Researcher: The target is a lysozyme from Bacteroidota: MKTSQKGINLILSFEGFSSKPYLDSAKIPTIGYGNTYYPGGKKVTMTDPAISKEKGAELFSSVLPTYEKIVYNKIKVGLTQNQFDALVSHTYNTGGSDGLFSLVNKKAGESEIRNWFTTKYITAGGKTLNGLIRRRKAEADMFFSK

The starting nanobody is: EVQLVESGGGLVQPGGSLTLSCAASGFTFSMRNMAWYRQAPGKKRELVAGISTLGSAVYMDSVKGRFTISRDNAKNSVYLQMNSLRAEDTAVYYCAADRFGRRDRVDYWGQGTLVTVSS

The two are predicted to dock like this:
Amino acid sequence: MKTSQKGINLILSFEGFSSKPYLDSAKIPTIGYGNTYYPGGKKVTMTDPAISKEKGAELFSSVLPTYEKIVYNKIKVGLTQNQFDALVSHTYNTGGSDGLFSLVNKKAGESEIRNWFTTKYITAGGKTLNGLIRRRKAEADMFFSK
Amino acid sequence: EVQLVESGGGLVQPGGSLTLSCAASGFTFSMRNMAWYRQAPGKKRELVAGISTLGSAVYMDSVKGRFTISRDNAKNSVYLQMNSLRAEDTAVYYCAADRFGRRDRVDYWGQGTLVTVSS
């Protein structure tokens, strides 16, 4: 199963875009939706030409198979496309949550799964981040959308 | 939950060496650039070294040739080998990650590990 365009758009709605190369907080050349290298492993440089949002999305999509594989390997039940997309988005952002996968595998009810999305992985360094709260809500809404 | 847990700090004599480690969890480590920052008493927090997802490193001028940043994506860990330590290297060292691609924003900070270089 592959992430749909709707799922890609969900992930990218929470990522910043830059058409030109820029230095991230670690001073590493970065482009598009956060890529530091191109397909094939070539590094981004500060002299690279500008890219469109469409090319930026293509660069981003080249890394998705890693996260799709995590979801595929952890989920033991059938998923709708929207459920798969939501889990890939969550896994991309968190690195994967065995607690969430367990709830999905035992076919937990909607309220329990929504509670997991909205109350877990919303902090960093002991502080709740509003951006993560919004992201988790959007992922839960995707998971339960038709 | 996002965690960055630093270790390896301590007291060391000038000219000595230390290795700092940072164990990461709760985010996609292999897809994020990582960095070490430090903050000396009375000073602003400053970048020491950064490392890309593919292992390309950058360093502040005062540590080039003495410090080496590295990462192990299989262990979700980033390291700072510090050699030829000087008194001015005394600081709290912080592991950091840039998660959201913002140019001037560190998304996640560790709690820090103290390095004291006593003269």

Modeller: All the structures and outcomes here are computed predictions, and none has been measured in an experiment.

Researcher: Numbering each chain sequentially, the first candidate is S52K in the binder's CDR2, where serine rests against target I28. What happens?

Modeller: It is predicted to weaken binding, so the starting design remains the parent. No reliable placement emerges for this candidate, which leaves crowding by the long lysine as only a guess.

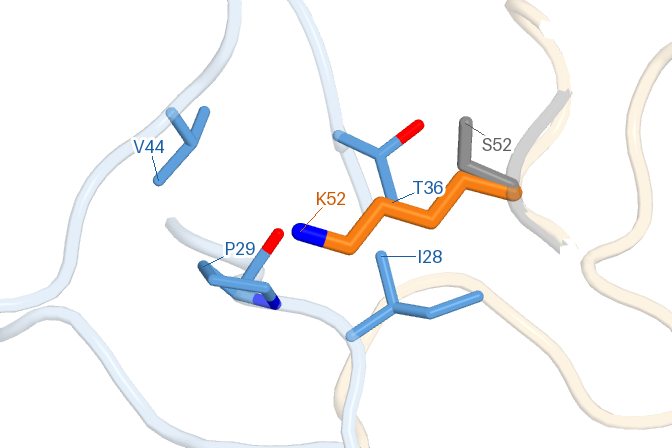
S52K is overlaid on the parent's pose near target I28, P29, T36 and V44, with the old side chain gray, the new one orange and target residues blue. Only one of the repeated predictions is pictured each time, with dashes for its possible hydrogen bonds; the text goes by what most predictions agree on, which may be fewer bonds.

Researcher: Also in CDR2, L54 leans on the target's Y37. What does L54F do?

Modeller: Predicted binding is essentially unchanged, and the parent stays. The pose shifts, but phenylalanine meets the same tyrosine, apparently offering little that leucine does not already supply.

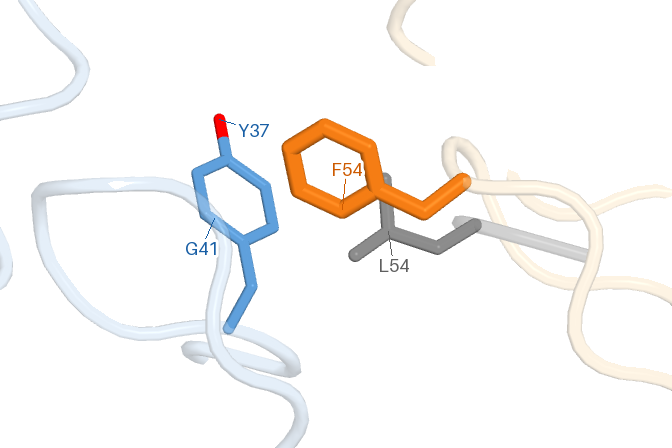
L54F is shown beside target Y37 and G41.

Researcher: In CDR3, F100 lies against target L132. How does F100P fare?

Modeller: Computed binding goes up sharply, and this becomes the parent. The binder settles differently, with proline only grazing target D24, G34, T36 and Y67. In CDR1, T28 trades target Y67 for I70 and gains a hydrogen bond between its backbone and that of target G95. The benefit is probably indirect: a compact residue that restricts the backbone may let the loops seat better.

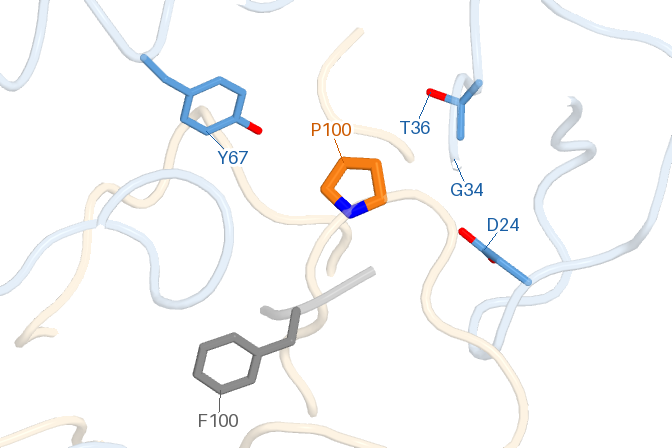
F100P is shown near target D24, G34, T36 and Y67, with the old binder overlaid on the new pose.

Researcher: R32 in CDR1 now hydrogen-bonds to the backbone of target N93 and T94, and rests on T94. What about R32N?

Modeller: It is expected to hurt a great deal, so arginine stays. Asparagine merely brushes target G95. It can donate hydrogen bonds too, but seems too short to reach the same backbone oxygens.

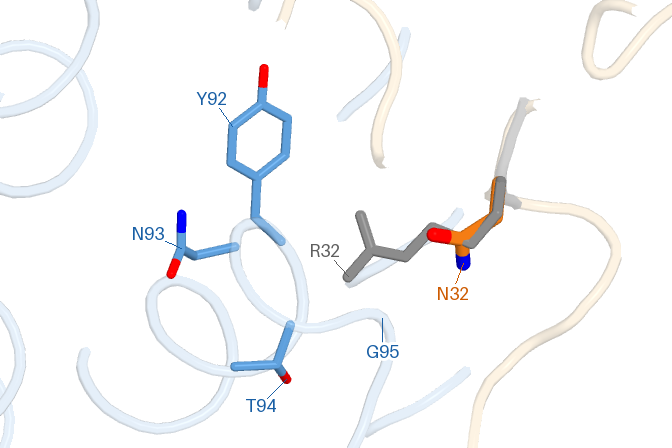
R32N appears with target Y92, N93, T94 and G95.

Researcher: R99 in CDR3 forms a salt bridge with target E15, and both touches and hydrogen-bonds to target Y92. What comes of R99Y?

Modeller: Predicted binding is greatly reduced, and the swap is dropped. Losing the positive charge opposite E15 is a plausible cause, though the pose is too uncertain to assign new contacts.

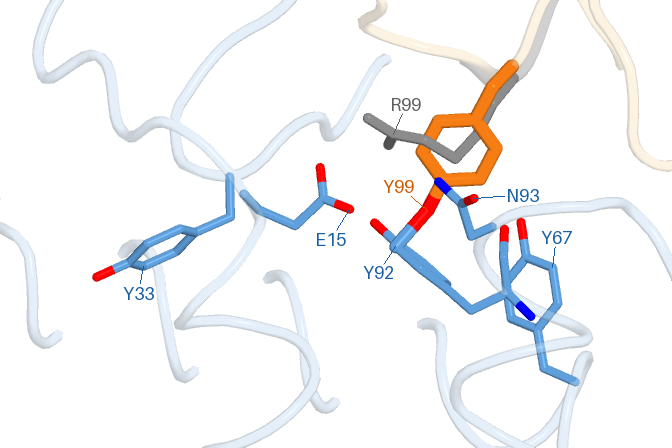
R99Y is drawn with target E15, Y33, Y67, Y92 and N93.

Researcher: Its neighbour D98 hydrogen-bonds to target S25. And D98V?

Modeller: That is predicted to strengthen binding greatly, and it joins F100P in the parent. Valine nestles against target S25 and A26, while binder A35 regains contact with A26. In the starting design, the aspartate sits near the target's negative D24, so the swap may relieve repulsion as well as avoid the cost of burying a charge.

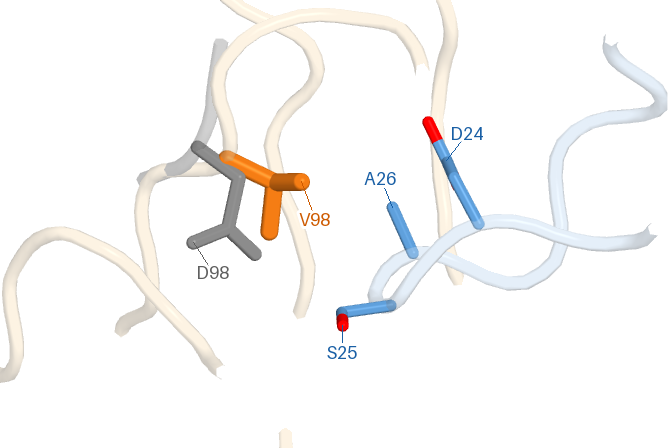
D98V is shown with target D24, S25 and A26.

Researcher: R102 in CDR3 hydrogen-bonds to target S25 through its backbone and sits near the target's positive R135. How does R102H compare?

Modeller: Computed binding goes down, so the parent keeps R102. Histidine preserves the S25 bonds and removes the like-charge pairing, so the local contacts do not explain the result. Elsewhere, binder R32 loses a bond to the backbone of target Y92, although other contacts form.

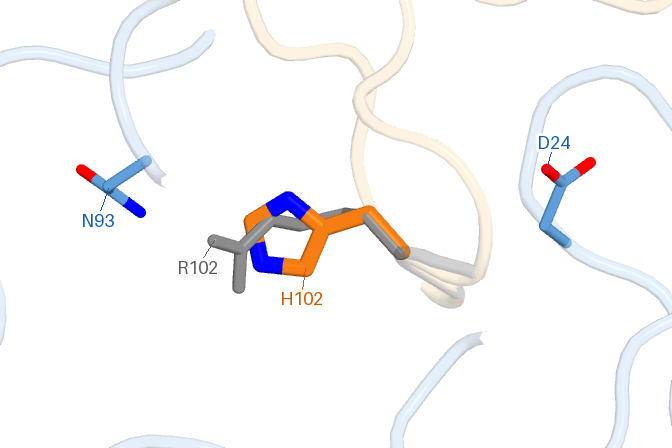
R102H appears alongside target D24 and N93.

Researcher: Back in CDR1, N33 hydrogen-bonds to target D24 and touches I28. What is the prediction for N33Y?

Modeller: A large drop in predicted binding, so asparagine is retained. There is no trustworthy pose to inspect, but a bulky ring may not fit where a small amide pairs with D24.

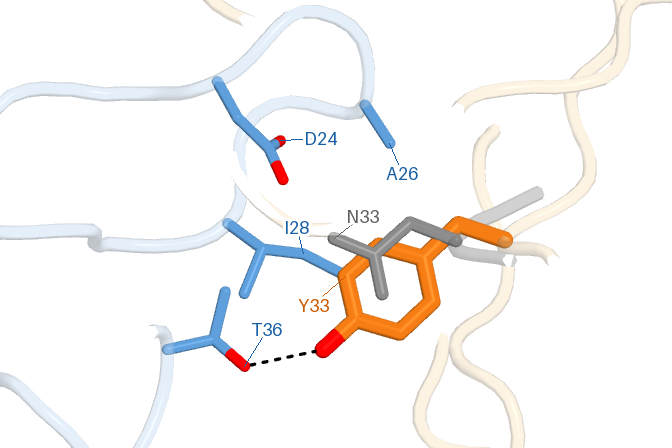
N33Y is drawn among target D24, A26, I28 and T36.

Researcher: The backbone of G101 in CDR3 hydrogen-bonds to target Y22 and D24. What follows from G101S?

Modeller: It is expected to hurt, and glycine stays. Serine bonds to target E15 in place of those partners, while binder R99 loses its salt bridge to E15 and its contact with target Y92. Even a small side chain seems to disturb this polar network.

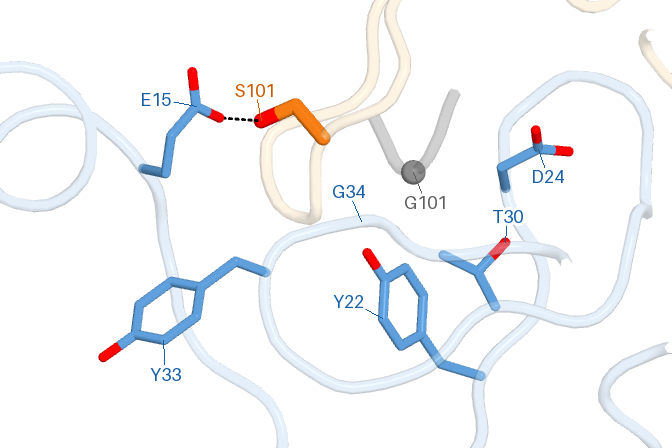
G101S is shown with target residues including E15, Y22 and D24.

Researcher: Suppose R99Y is made on the current parent, which carries V98. Here the arginine pairs with target E15, rests on Y92 and lies near the positive R135.

Modeller: Predicted binding is reduced, so R99 is kept. This time tyrosine has a defined position against target E15, Y92 and N93, with a hydrogen bond to E15. A neutral hydroxyl is probably an inadequate substitute for the charge pair.

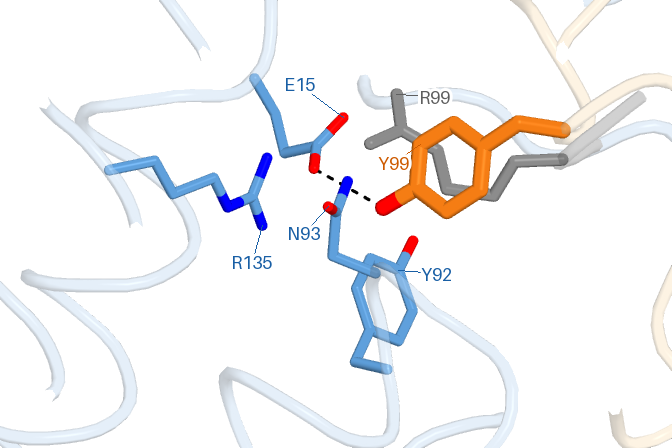
R99Y appears with target E15, Y92, N93 and R135.

Researcher: R105 in CDR3 touches target L129, and its backbone bonds to target S25. Does R105T matter?

Modeller: Computed binding holds about level, and the parent is kept. Threonine retains the S25 bond and gives up L129, while binder V106, D107 and W109 pick up contacts with target G125. Either the arginine side chain contributes little or those gains offset its loss.

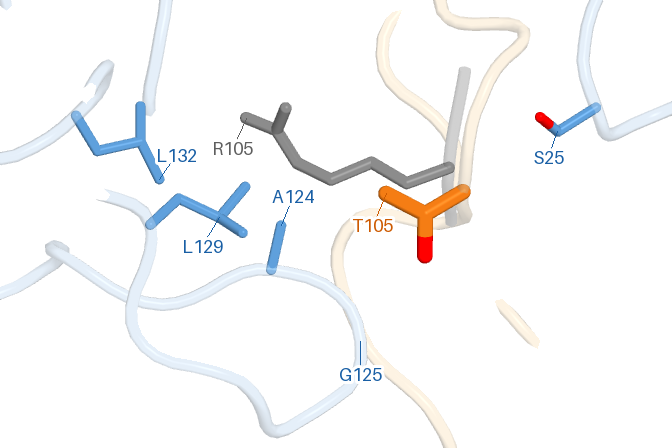
R105T is drawn with target S25, A124, G125, L129 and L132.

Researcher: Binder P100 makes only glancing contact with target D24, G34, T36 and Y67. What about P100Q?

Modeller: The swap is predicted to weaken binding, so proline remains. Glutamine reaches target Y92, but the pose moves, breaking the salt bridge from R99 to target E15 and the bond from binder G26 to target Y121. That fits the idea that proline matters through loop shape.

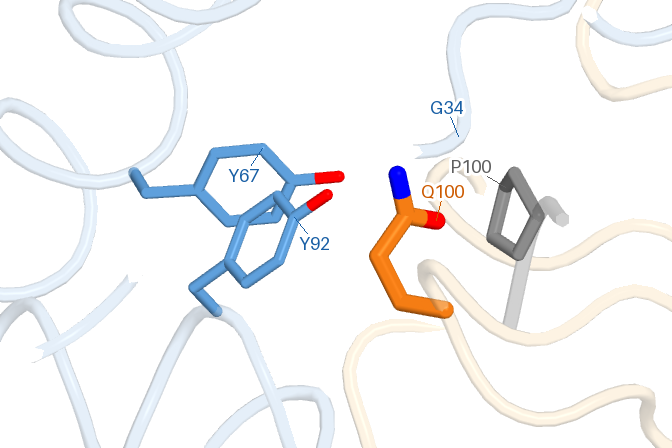
P100Q is shown near target G34, Y67 and Y92, with the old binder overlaid on the new pose.

Researcher: Binder S52 still sits against target I28. How does S52H do?

Modeller: Computed binding goes down, and serine stays. Histidine keeps I28 and both touches and hydrogen-bonds to target T36, while binder R32 loses its bond to target Y92. Making room for the ring may cost more than the added contacts return.

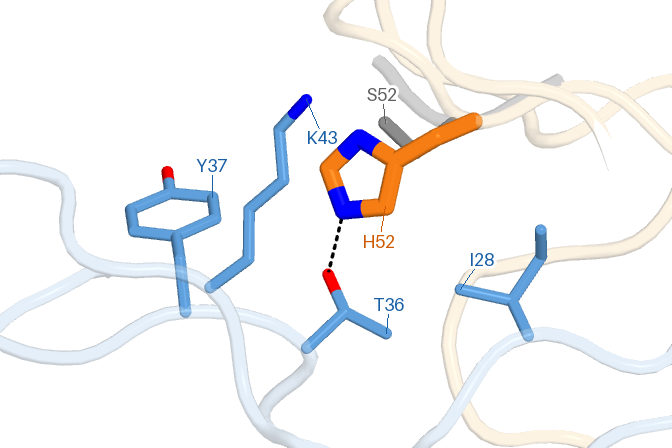
S52H appears beside target I28, T36, Y37 and K43.

Researcher: M31 in CDR1 lies on T66 and Y67 of a target helix. What does M31V bring?

Modeller: Predicted binding is much improved, making this the new parent. Valine keeps Y67 and exchanges T66 for the more hydrophobic I70. Its short, branched side chain probably fits this helix surface more snugly, with less flexibility to lose than methionine.

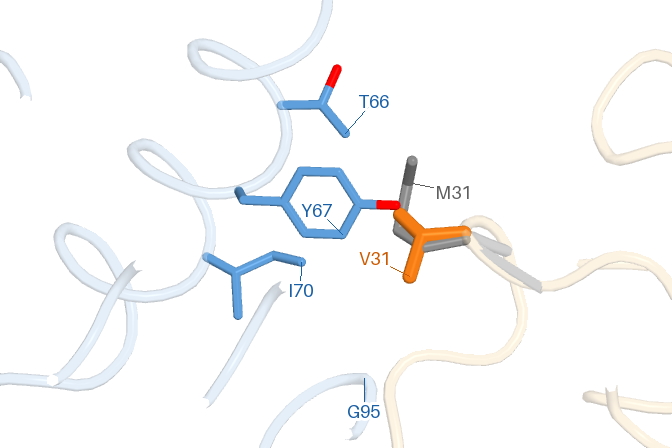
M31V is drawn with target T66, Y67, I70 and G95.

Researcher: And S52N, replacing that same CDR2 serine next to target I28?

Modeller: It is expected to hurt and is not carried forward. Asparagine still touches I28, but binder N33 no longer does. Lysine, histidine and asparagine are all larger than serine, which suggests that space here is limited.

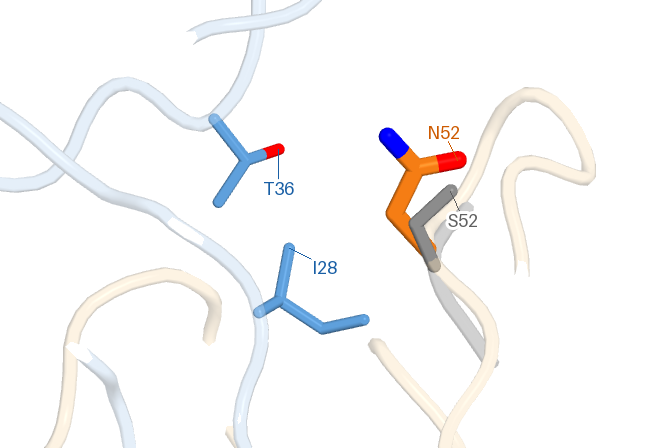
S52N is shown with target I28 and T36.

Researcher: D107 in CDR3 only skims target A124. What happens with D107V?

Modeller: Computed binding falls steeply, so aspartate stays. Valine makes a backbone hydrogen bond with target G125, but binder R99 loses its salt bridge to target E15, V31 leaves target I70, and V2 leaves target Y121. The aspartate may help hold CDR3 in shape despite having so little contact itself.

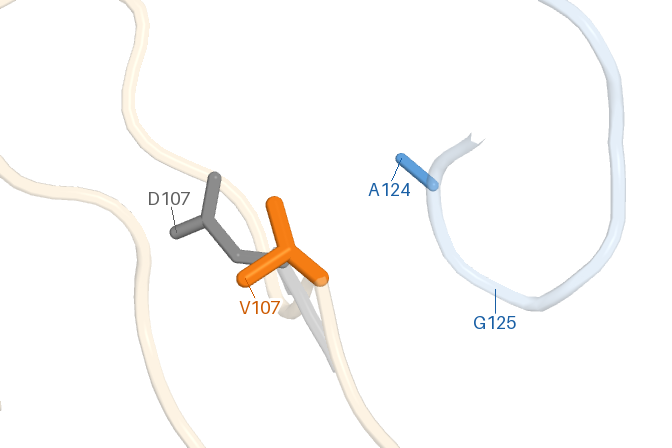
D107V appears next to target A124 and G125.

Researcher: Beside it, Y108 rests on target Y121 and hydrogen-bonds to the backbone of target T94. How about Y108N?

Modeller: That is predicted to weaken binding, and the parent keeps tyrosine. Asparagine loses both contacts and just brushes target G125, and the R99 salt bridge goes too. The ring likely supplies both a packing surface and the reach to place a hydroxyl at T94.

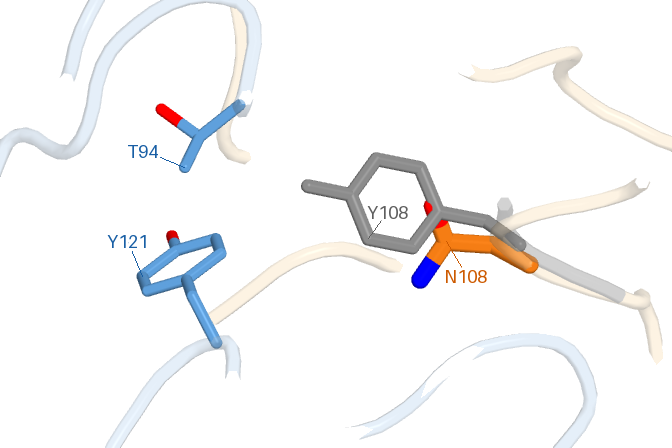
Y108N is drawn with target T94 and Y121.

Researcher: L54 in CDR2 now touches the target's Y37 and G41. What does L54G do?

Modeller: Predicted binding is about the same, and the parent stands. Glycine makes no lasting contact with the target. Since phenylalanine also makes little difference, packing at this position appears to contribute little.

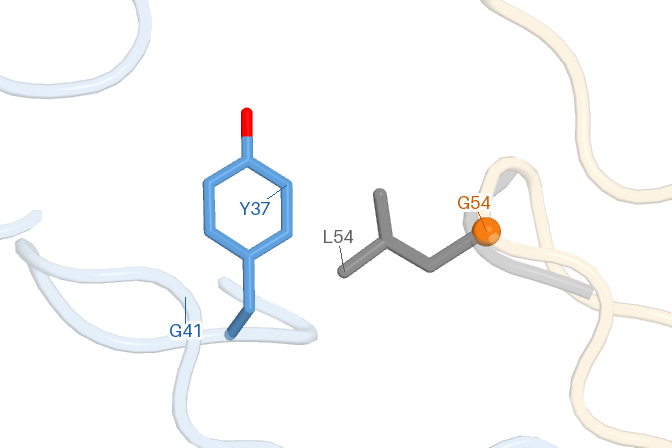
L54G is shown near target Y37 and G41.

Researcher: Which candidate is best overall?

Modeller: The one combining M31V, D98V and F100P, which has a confidently modelled interface and far better predicted binding than the start. Its sequence is: EVQLVESGGGLVQPGGSLTLSCAASGFTFSVRNMAWYRQAPGKKRELVAGISTLGSAVYMDSVKGRFTISRDNAKNSVYLQMNSLRAEDTAVYYCAAVRPGRRDRVDYWGQGTLVTVSS

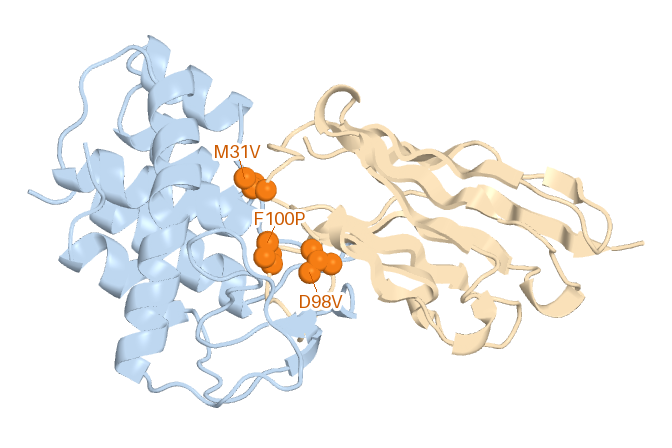
The whole final complex shows the target in pale blue and the binder in pale orange, with the M31V, D98V and F100P side chains as orange spheres.

Researcher: So what does this target want from a binder?

Modeller: The predictions favor compact nonpolar residues at three binder positions: valine at 31 against target Y67 and I70, valine at 98 against target S25 and A26, and proline at 100, probably for loop shape.

Around these, they favor specific polar partners. Binder R32 reaches the backbone of target Y92 and N93, R99 supplies a positive charge for target E15, N33 offers a small amide to target D24, and Y108 spans target T94 and Y121. The CDR3 backbone also bonds to target Y22, D24 and S25, with glycine preferred at 101. Binder R102 and D107 are worth keeping for less obvious reasons, while positions 54 and 105 tolerate the swaps tried.

They argue against added bulk at binder positions 33, 52 and 101, and against shortening 32 or 108. Several candidates gain a local contact yet lose the salt bridge to target E15 and decline in predicted binding, so a new contact is best judged by what happens across the rest of the interface.